Side-chain substitutions in a minibinder against a spider lipid-recognition protein

The starting design is a helical minibinder of 84 residues that rests its third and fourth helices against the target, an MD-2-related lipid-recognition domain-containing protein from Entelegynae.

Target sequence: MFSAVILSTILMSQAWALKYTDCGSKTGKILNVQVTGCEETDVCEFKRGEKYNYDVSFESLKDTETLKTVIHGIIGGVALPFPVQNPNACEHSAIECPLQSGQTYNYGYEIEVRRAYPALQANVKWELKDDNNEDVVCVLIPVKVV

Starting design: DIENMSDEELVKEIEKKIKKLKKKYPEYSDKIEKLAKLLRKKYKKADKKKKRVYLILAYIALDDADKGNLEALDFVIEMIEKMQ

Backbone model:
């Protein structure tokens, strides 16, 4: 009985929410994670040739002058670095650096899924790193490239 | 499935896919050989973790090329060239 009710509730509420894992946010607290155009709750399907927007809301728990975007694709248990065109997160969105402890920020990034990307399944690790190279945000998203 | 394959099994499968693709897409033989040469060069100098990264990338690209996405060969060559 609880399993059926929980499943129904999860399906209805998660039709609008992306499933993610906090993989080690230390100097920040994740408040919300969204990927626009991705409706799958268990595994986000990225269609080759399409663009998606990644948005994360977080509270900073520590002052930091800088914020750096780092992305890895985890495939077959191996972390592959993914190049980021502009890793300076202070320039990407409405984030005004320096970050202040206790303040809430919104980070946005446009994901381009190139047609040349192989069809595969990966866990994408998305990190925002502070002045000390520690994770303000660590988000892990299961992804399938189709 | 890839997660359960040893490095030796991956090498064997990569060699098999290279042979198959050269027959299936003879016009891509030069590009396939470019990937093979690059892989051998990078693999030789890499530590154990990077060796497995190169093998997984090559396997995935060759498999996707066999399914018709030949552009995956260009992407993986570019990725492997830029990795340090």
């Amino acid at each position: 009985m609880f399993s059926a009710v929980i499943l129904s509730t999860i399906l209805m509420s998660q039709a609008w929410a992306l499933k993610y894992t906090d993989c080690g946010s230390k100097t920040g607290k994740i408040l919300n994670v969204q990927v626009t155009g991705c409706e799958e709750t268990d595994v986000c399907e990225f269609k080759r040739g399409e663009k998606y927007n990644y948005d994360v809301s977080f509270e900073s728990l520590k002052d930091t002058e800088t914020l750096k975007t780092v992305i890895h694709g985890i495939i077959g248990g191996v972390a592959l670095p993914f190049p980021v065109q502009n890793p300076n997160a202070c320039e990407h969105s409405a984030i005004e650096c320096p970050l202040q402890s206790g303040q809430t920020y919104n980070y946005g990034y446009e994901i381009e899924v190139r047609r040349a990307y192989p069809a595969l399944q990966a866990n994408v690790k998305w990190e925002l790193k502070d002045d000390n190279n520690e994770d303000v945000v660590c988000v892990l998203i299961p992804v399938k490239v189709v | 499935d890839i997660e359960n394959m040893s490095d030796e099994e991956l090498v064997k499968e990569i060699e098999k896919k290279i042979k198959k693709l050269k027959k299936k897409y003879p016009e891509y033989s030069d590009k396939i050989e470019k990937l093979a040469k690059l892989l051998r060069k990078k693999y030789k100098k890499a530590d154990k973790k990077k060796k497995r990264v190169y093998l997984i990338l090559a396997y995935i690209a060759l498999d996707d090329a066999d399914k018709g996405n030949l552009e995956a060969l260009d992407f993986v060559i570019e990725m492997i060239e830029k990795m340090q």

From helix 3 of the binder, Arg52, Val53, Ile56 and Leu57 cover the target's strand residues Val78 and Leu80. Further along, Ile60 meets target Ile75, Pro118 and Leu120, and binder Asp64 forms a salt bridge with target Arg48. Helix 4 sets Glu71, Ala72 and Phe75 against the target loop spanning Ala116 to Pro118.

All structures and effects here come from computing and comparing predicted interfaces, not from measurement. Substitutions are always in the binder, and each variant is built on and judged against the baseline, the best design so far.

1. What does V53L, in helix 3, do? Prediction: It is neutral, and the baseline stays. Leucine lies against target Val78 and Leu80 just as valine does, so the extra carbon finds no new partner.

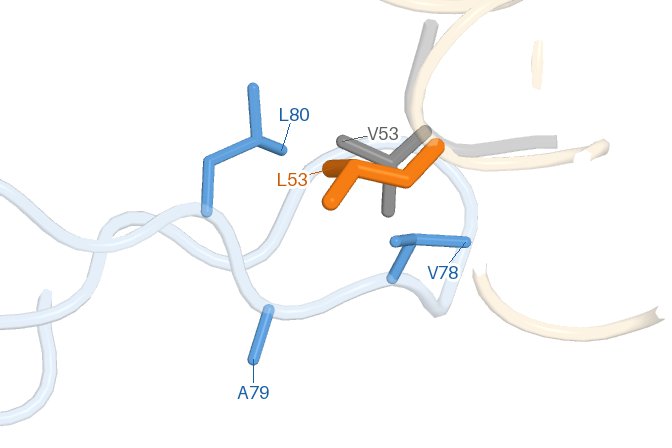
V53L beside target Val78, Ala79 and Leu80, with the old side chain gray, the new one orange and target residues blue. Dashes in these pictures mark polar contacts in a single prediction; the text goes by what most predictions agree on, which may be fewer bonds.

2. How does an aromatic ring at the same position, V53Y, fare? Prediction: It scores level with the baseline and is not kept. Tyrosine retains valine's contacts, adds packing and a backbone hydrogen bond at target Ala79, and binder Met83 now reaches target Pro81. The added contacts bring no evident benefit.

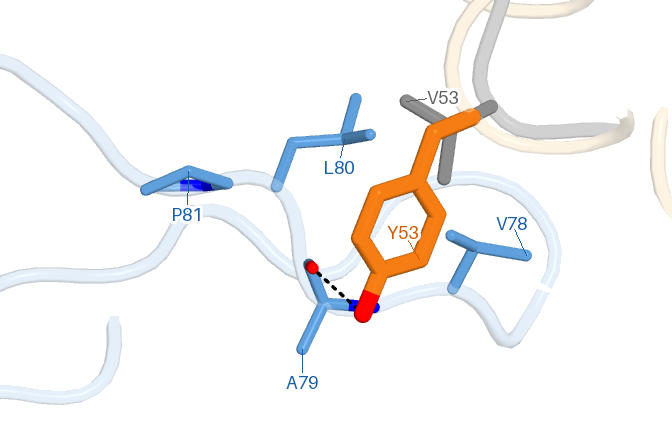
V53Y with target Val78, Ala79, Leu80 and Pro81.

3. What follows from pairing L57M and I60Y in helix 3? Prediction: The pair is deleterious. Binder Leu57 normally touches target Leu80, while Ile60 fits among target Ile75, Pro118 and Leu120. The variant cannot be placed reliably, so its contacts are unknown. Tyrosine may be too bulky here, but either substitution could be responsible.

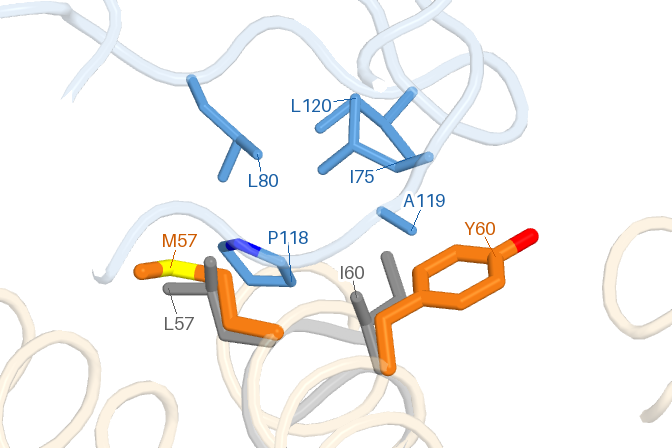
L57M and I60Y laid onto the baseline pose, near target Ile75, Leu80, Pro118 and Leu120.

4. What is the effect of A72F, in helix 4? Prediction: It scores below the baseline. Alanine sits against target Pro118, whereas phenylalanine finds no lasting contact. Binder Asp64 also loses its bonds to target Arg48 and Ala119, and binder Phe75 leaves target Ala116. The ring probably cannot fit where the methyl group does.

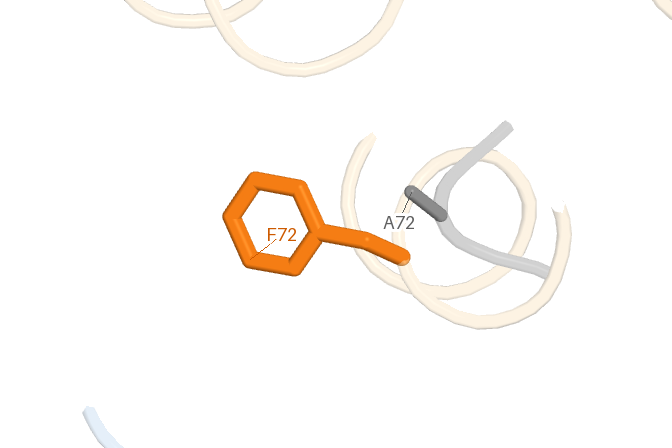
A72F, with the old binder laid onto the new pose.

5. What happens when D64N removes a charge from helix 3? Prediction: This is a gain, and the variant becomes the baseline. Asparagine gives up the salt bridge to target Arg48 but keeps the packing against target Pro118 and Ala119 and the hydrogen bond to the latter's backbone. The contacts alone do not explain the improvement.

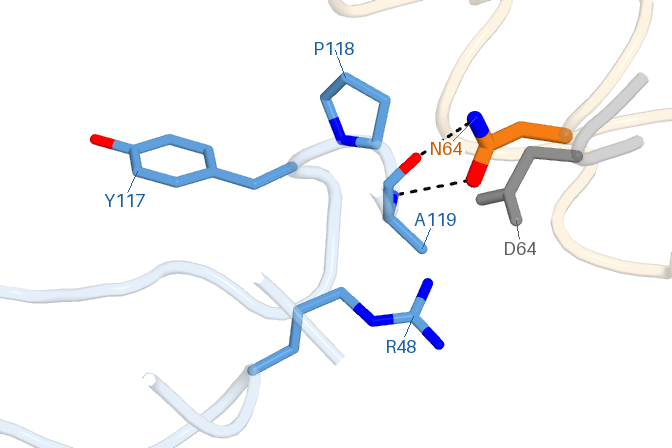
D64N with target Arg48, Tyr117, Pro118 and Ala119.

6. How does R52L, in helix 3, compare? Prediction: It is deleterious. In this baseline, binder Arg52 lies along target Val78 and donates a hydrogen bond to the backbone of target Gly76. Leucine preserves the packing but cannot make the bond, a plausible cause of the loss. Binder Ile56 also parts from target Ile75.

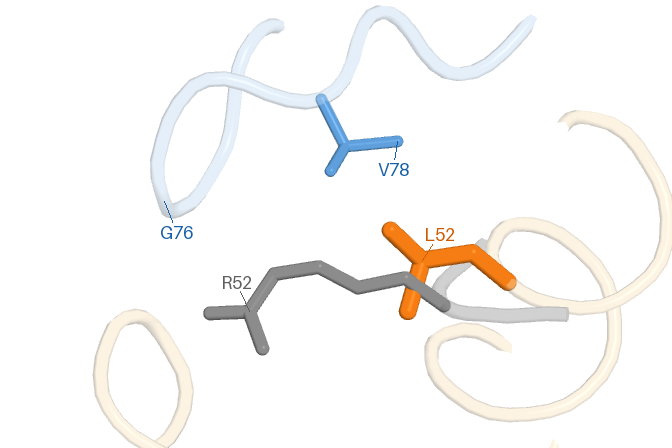
R52L with target Gly76 and Val78.

7. What comes of E71A, in helix 4? Prediction: It scores below the baseline. Glutamate and alanine both touch target Ala116, so the contacts leave this unexplained. Glutamate's charge and reach may suit the nearby target Arg115, though no salt bridge is seen.

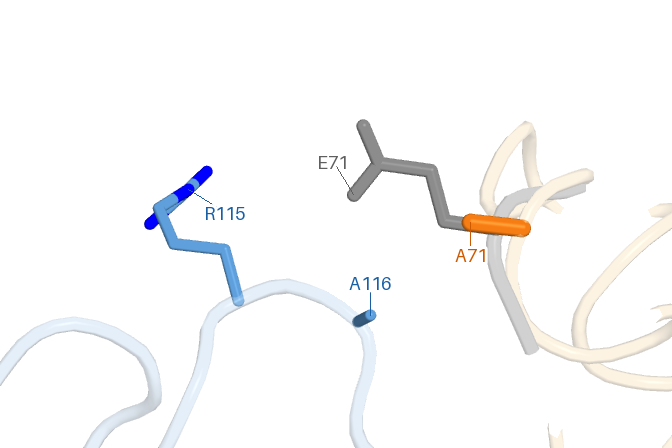
E71A with target Arg115 and Ala116.

8. What do F75I and M79G do together in helix 4? Prediction: They bring a loss. Binder Phe75 rests on target Tyr117 and Pro118, while isoleucine meets Ala116 and Tyr117 instead. Glycine drops methionine's light contact with target Pro81 and Phe82. Reduced nonpolar coverage or a helix loosened by glycine could be the cause, and the two cannot be separated here.

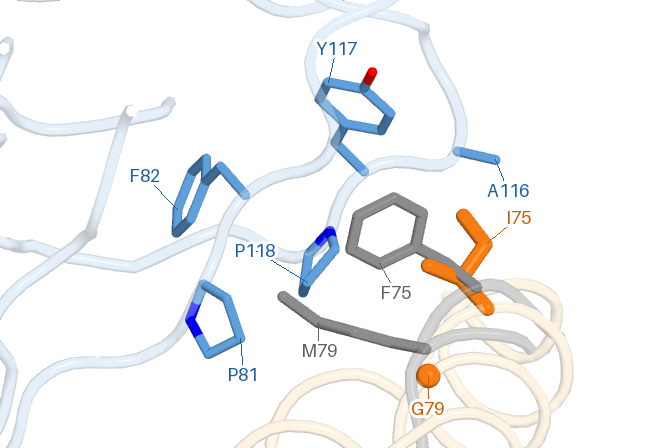
F75I and M79G with target Pro81, Phe82, Ala116, Tyr117 and Pro118.

9. How does E3F, in the N-terminal loop, fare alongside E71D? Prediction: The variant scores below the baseline. Phenylalanine trades a hydrogen bond to the backbone of target Gly76 for packing on target Ile75 and Gly76, and aspartate still touches target Ala116. Binder Glu78 gains a salt bridge to target Arg114, while binder Ile56 loses target Ile75. Neither substitution can be singled out.

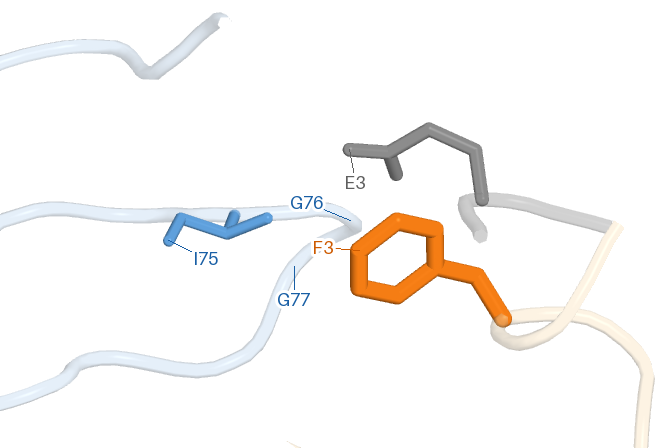
E3F with target Ile75, Gly76 and Gly77.

10. What does R52K, which keeps the positive charge, do? Prediction: It is deleterious. Lysine lacks arginine's bond to target Gly76 and only grazes target Val78, and binder Ile56 again leaves target Ile75. Together with R52L, this suggests that arginine's long, hydrogen-bonding side chain offers something that neither charge nor nonpolar bulk supplies alone.

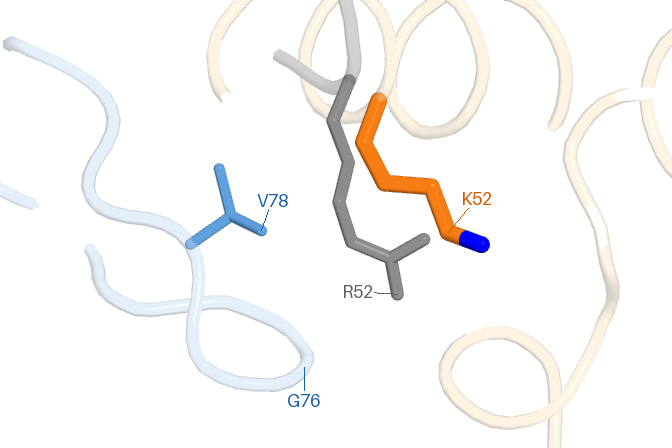
R52K with target Gly76 and Val78.

11. What results from V53A combined with the reversion N64D? Prediction: The pair is neutral and is not kept. Alanine only brushes target Val78 and Leu80, which valine covers, while binder Ile56 gains contact with that same Val78. Aspartate restores the salt bridge to target Arg48. The individual effects could be small or could cancel.

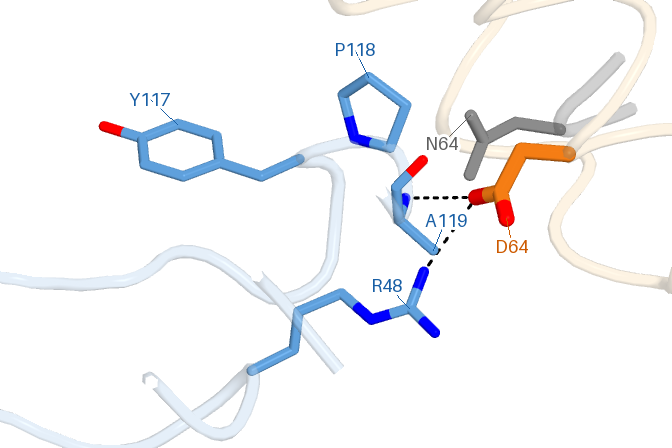
N64D with target Arg48, Tyr117, Pro118 and Ala119.

12. How does M79D change things in helix 4? Prediction: It is a loss. Methionine lightly touches target Pro81 and Phe82, whereas aspartate holds no stable contact. A short, charged side chain is probably a poor match for this nonpolar patch.

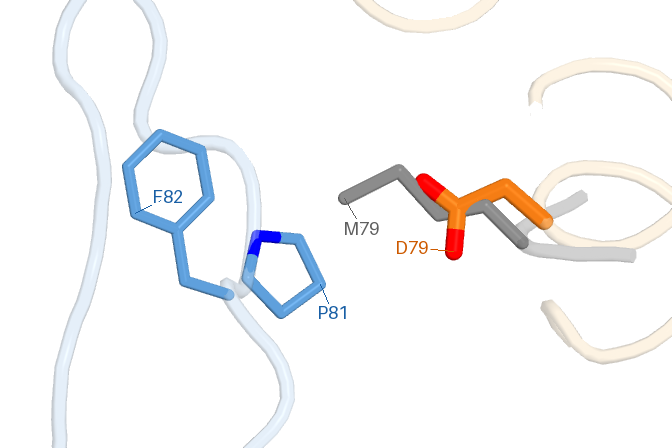
M79D with target Pro81 and Phe82.

13. What about R52E with N69D, in the loop between helices 3 and 4? Prediction: The variant scores far below the baseline. Binder Arg52 and Asn69 hydrogen-bond to the target backbone at Gly76 and Tyr117, respectively, and with both replaced no dependable pose emerges. Carboxylates cannot donate hydrogen bonds, which may contribute, but each substitution's share is unknown.

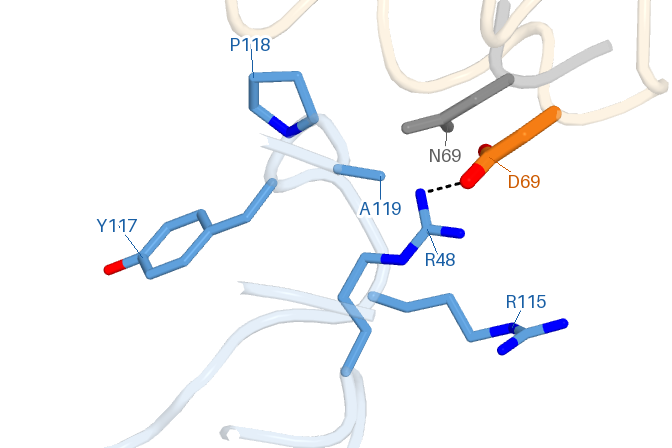
N69D with target Arg48, Arg115, Tyr117, Pro118 and Ala119.

14. What is the effect of A72T, in helix 4? Prediction: It is beneficial and joins D64N in the baseline. Threonine keeps alanine's contact with target Pro118 and adds a hydrogen bond to the backbone of target Ala116. Unlike phenylalanine, it seems small enough to fit, and it offers a hydroxyl. The pose also shifts, so the bond may not be the whole reason. Binder Lys50 reaches target Val78, and binder Val53 exchanges target Leu80 for Ile75. Binder Ile56 and Asn64 leave target Ile75 and Pro118, respectively.

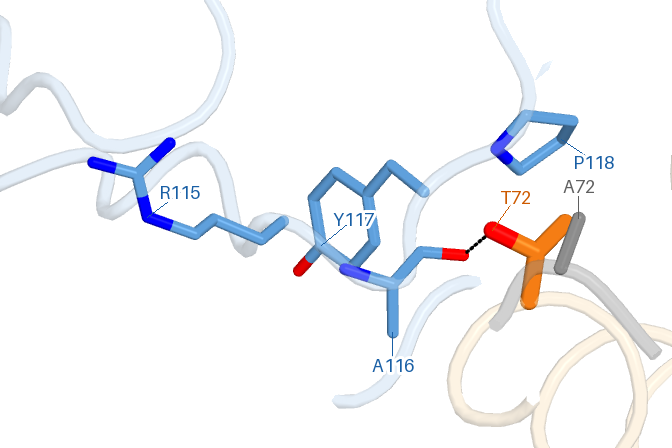
A72T with target Arg115, Ala116, Tyr117 and Pro118.

15. How do K50T and V53L fare together in helix 3? Prediction: They bring a large loss. Threonine loses lysine's contact with target Val78, and leucine lies on target Val78 and Leu80 where valine meets Ile75 and Val78. The pose moves again, bringing binder Glu3 against target Gly76. The neutral result for V53L alone casts suspicion on K50T, but it comes from a different baseline and pose.

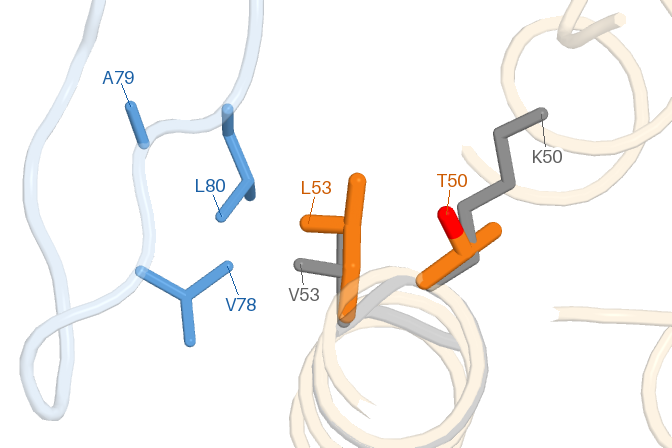
K50T and V53L near target Val78, Ala79 and Leu80, with the old binder laid onto the new pose.

16. What do I2P and E3Q do in the N-terminal loop? Prediction: The variant scores above the baseline and replaces it. Neither original residue holds on to the target in this pose, and nor does proline. Glutamine, however, lies against target Leu120 and Gln121 and hydrogen-bonds to the latter's backbone, while binder Met79 settles on target Phe82. These contacts may explain the gain, though proline could also help by stiffening the loop.

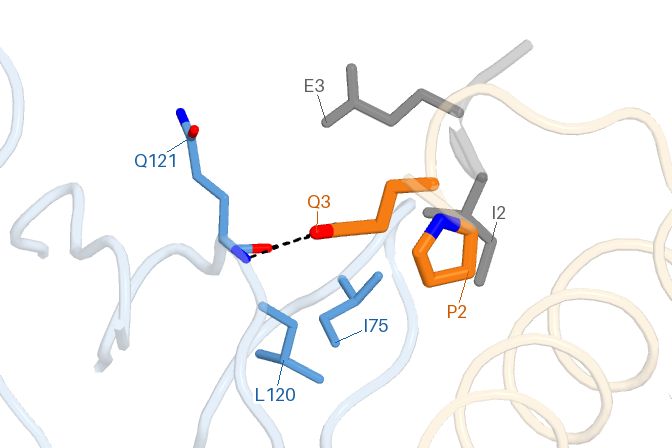
I2P and E3Q with target Ile75, Leu120 and Gln121.

17. What does N64D do by itself on this baseline? Prediction: It is neutral, so asparagine stays. A glancing contact with target Arg48 becomes a salt bridge without any clear benefit. The earlier advantage of asparagine apparently depends on the surrounding design.

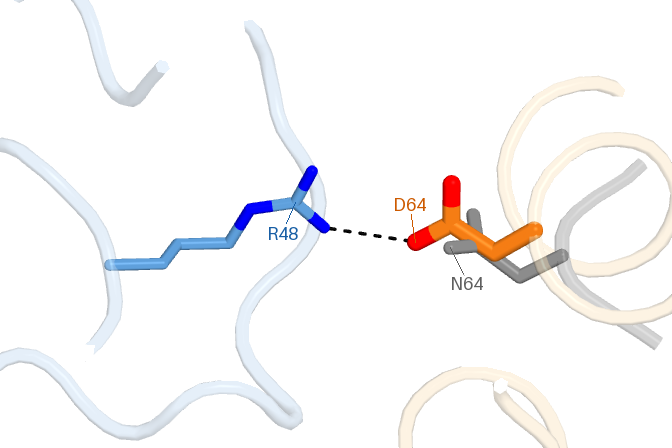
N64D with target Arg48.

The best design overall is variant 16, which carries I2P, E3Q, D64N and A72T. It scores far above the starting design, and its interface is predicted with confidence.

Final design: DPQNMSDEELVKEIEKKIKKLKKKYPEYSDKIEKLAKLLRKKYKKADKKKKRVYLILAYIALDNADKGNLETLDFVIEMIEKMQ

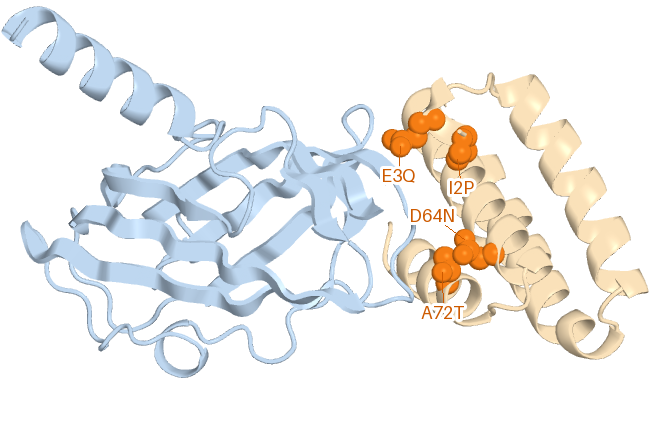
The final complex, with the target pale blue, the binder pale orange and side chains that differ from the start as orange spheres.

The predictions favor a binder that lays a nonpolar face across the target's strand residues Ile75, Val78, Leu80 and Leu120 and the loops around Phe82 and Pro118. Binder Val53, Leu57 and Ile60 supply aliphatic side chains, Phe75 an aromatic ring, and Met79 and Met83 flexible nonpolar ones. Position 53 tolerates several sizes in the earlier pose, but enlarging it brings no gain.

Around this face, they favor polar side chains at binder positions that hydrogen-bond to the target backbone: a compact Thr72 at target Ala116, and Gln3, tested only together with Pro2, at target Gln121. They also favor keeping binder Glu71, and asparagine at binder position 64 does at least as well as aspartate with its salt bridge. Binder Arg52 and, less certainly, Lys50 and Asn69 are best retained, although none is a steady contact in the final model.

In the binder, the predictions argue against a bulky ring at 72, aspartate at 79 and alanine at 71, and against the pairs L57M with I60Y, F75I with M79G, and E3F with E71D. The largest predicted losses come from R52E with N69D and from K50T with V53L.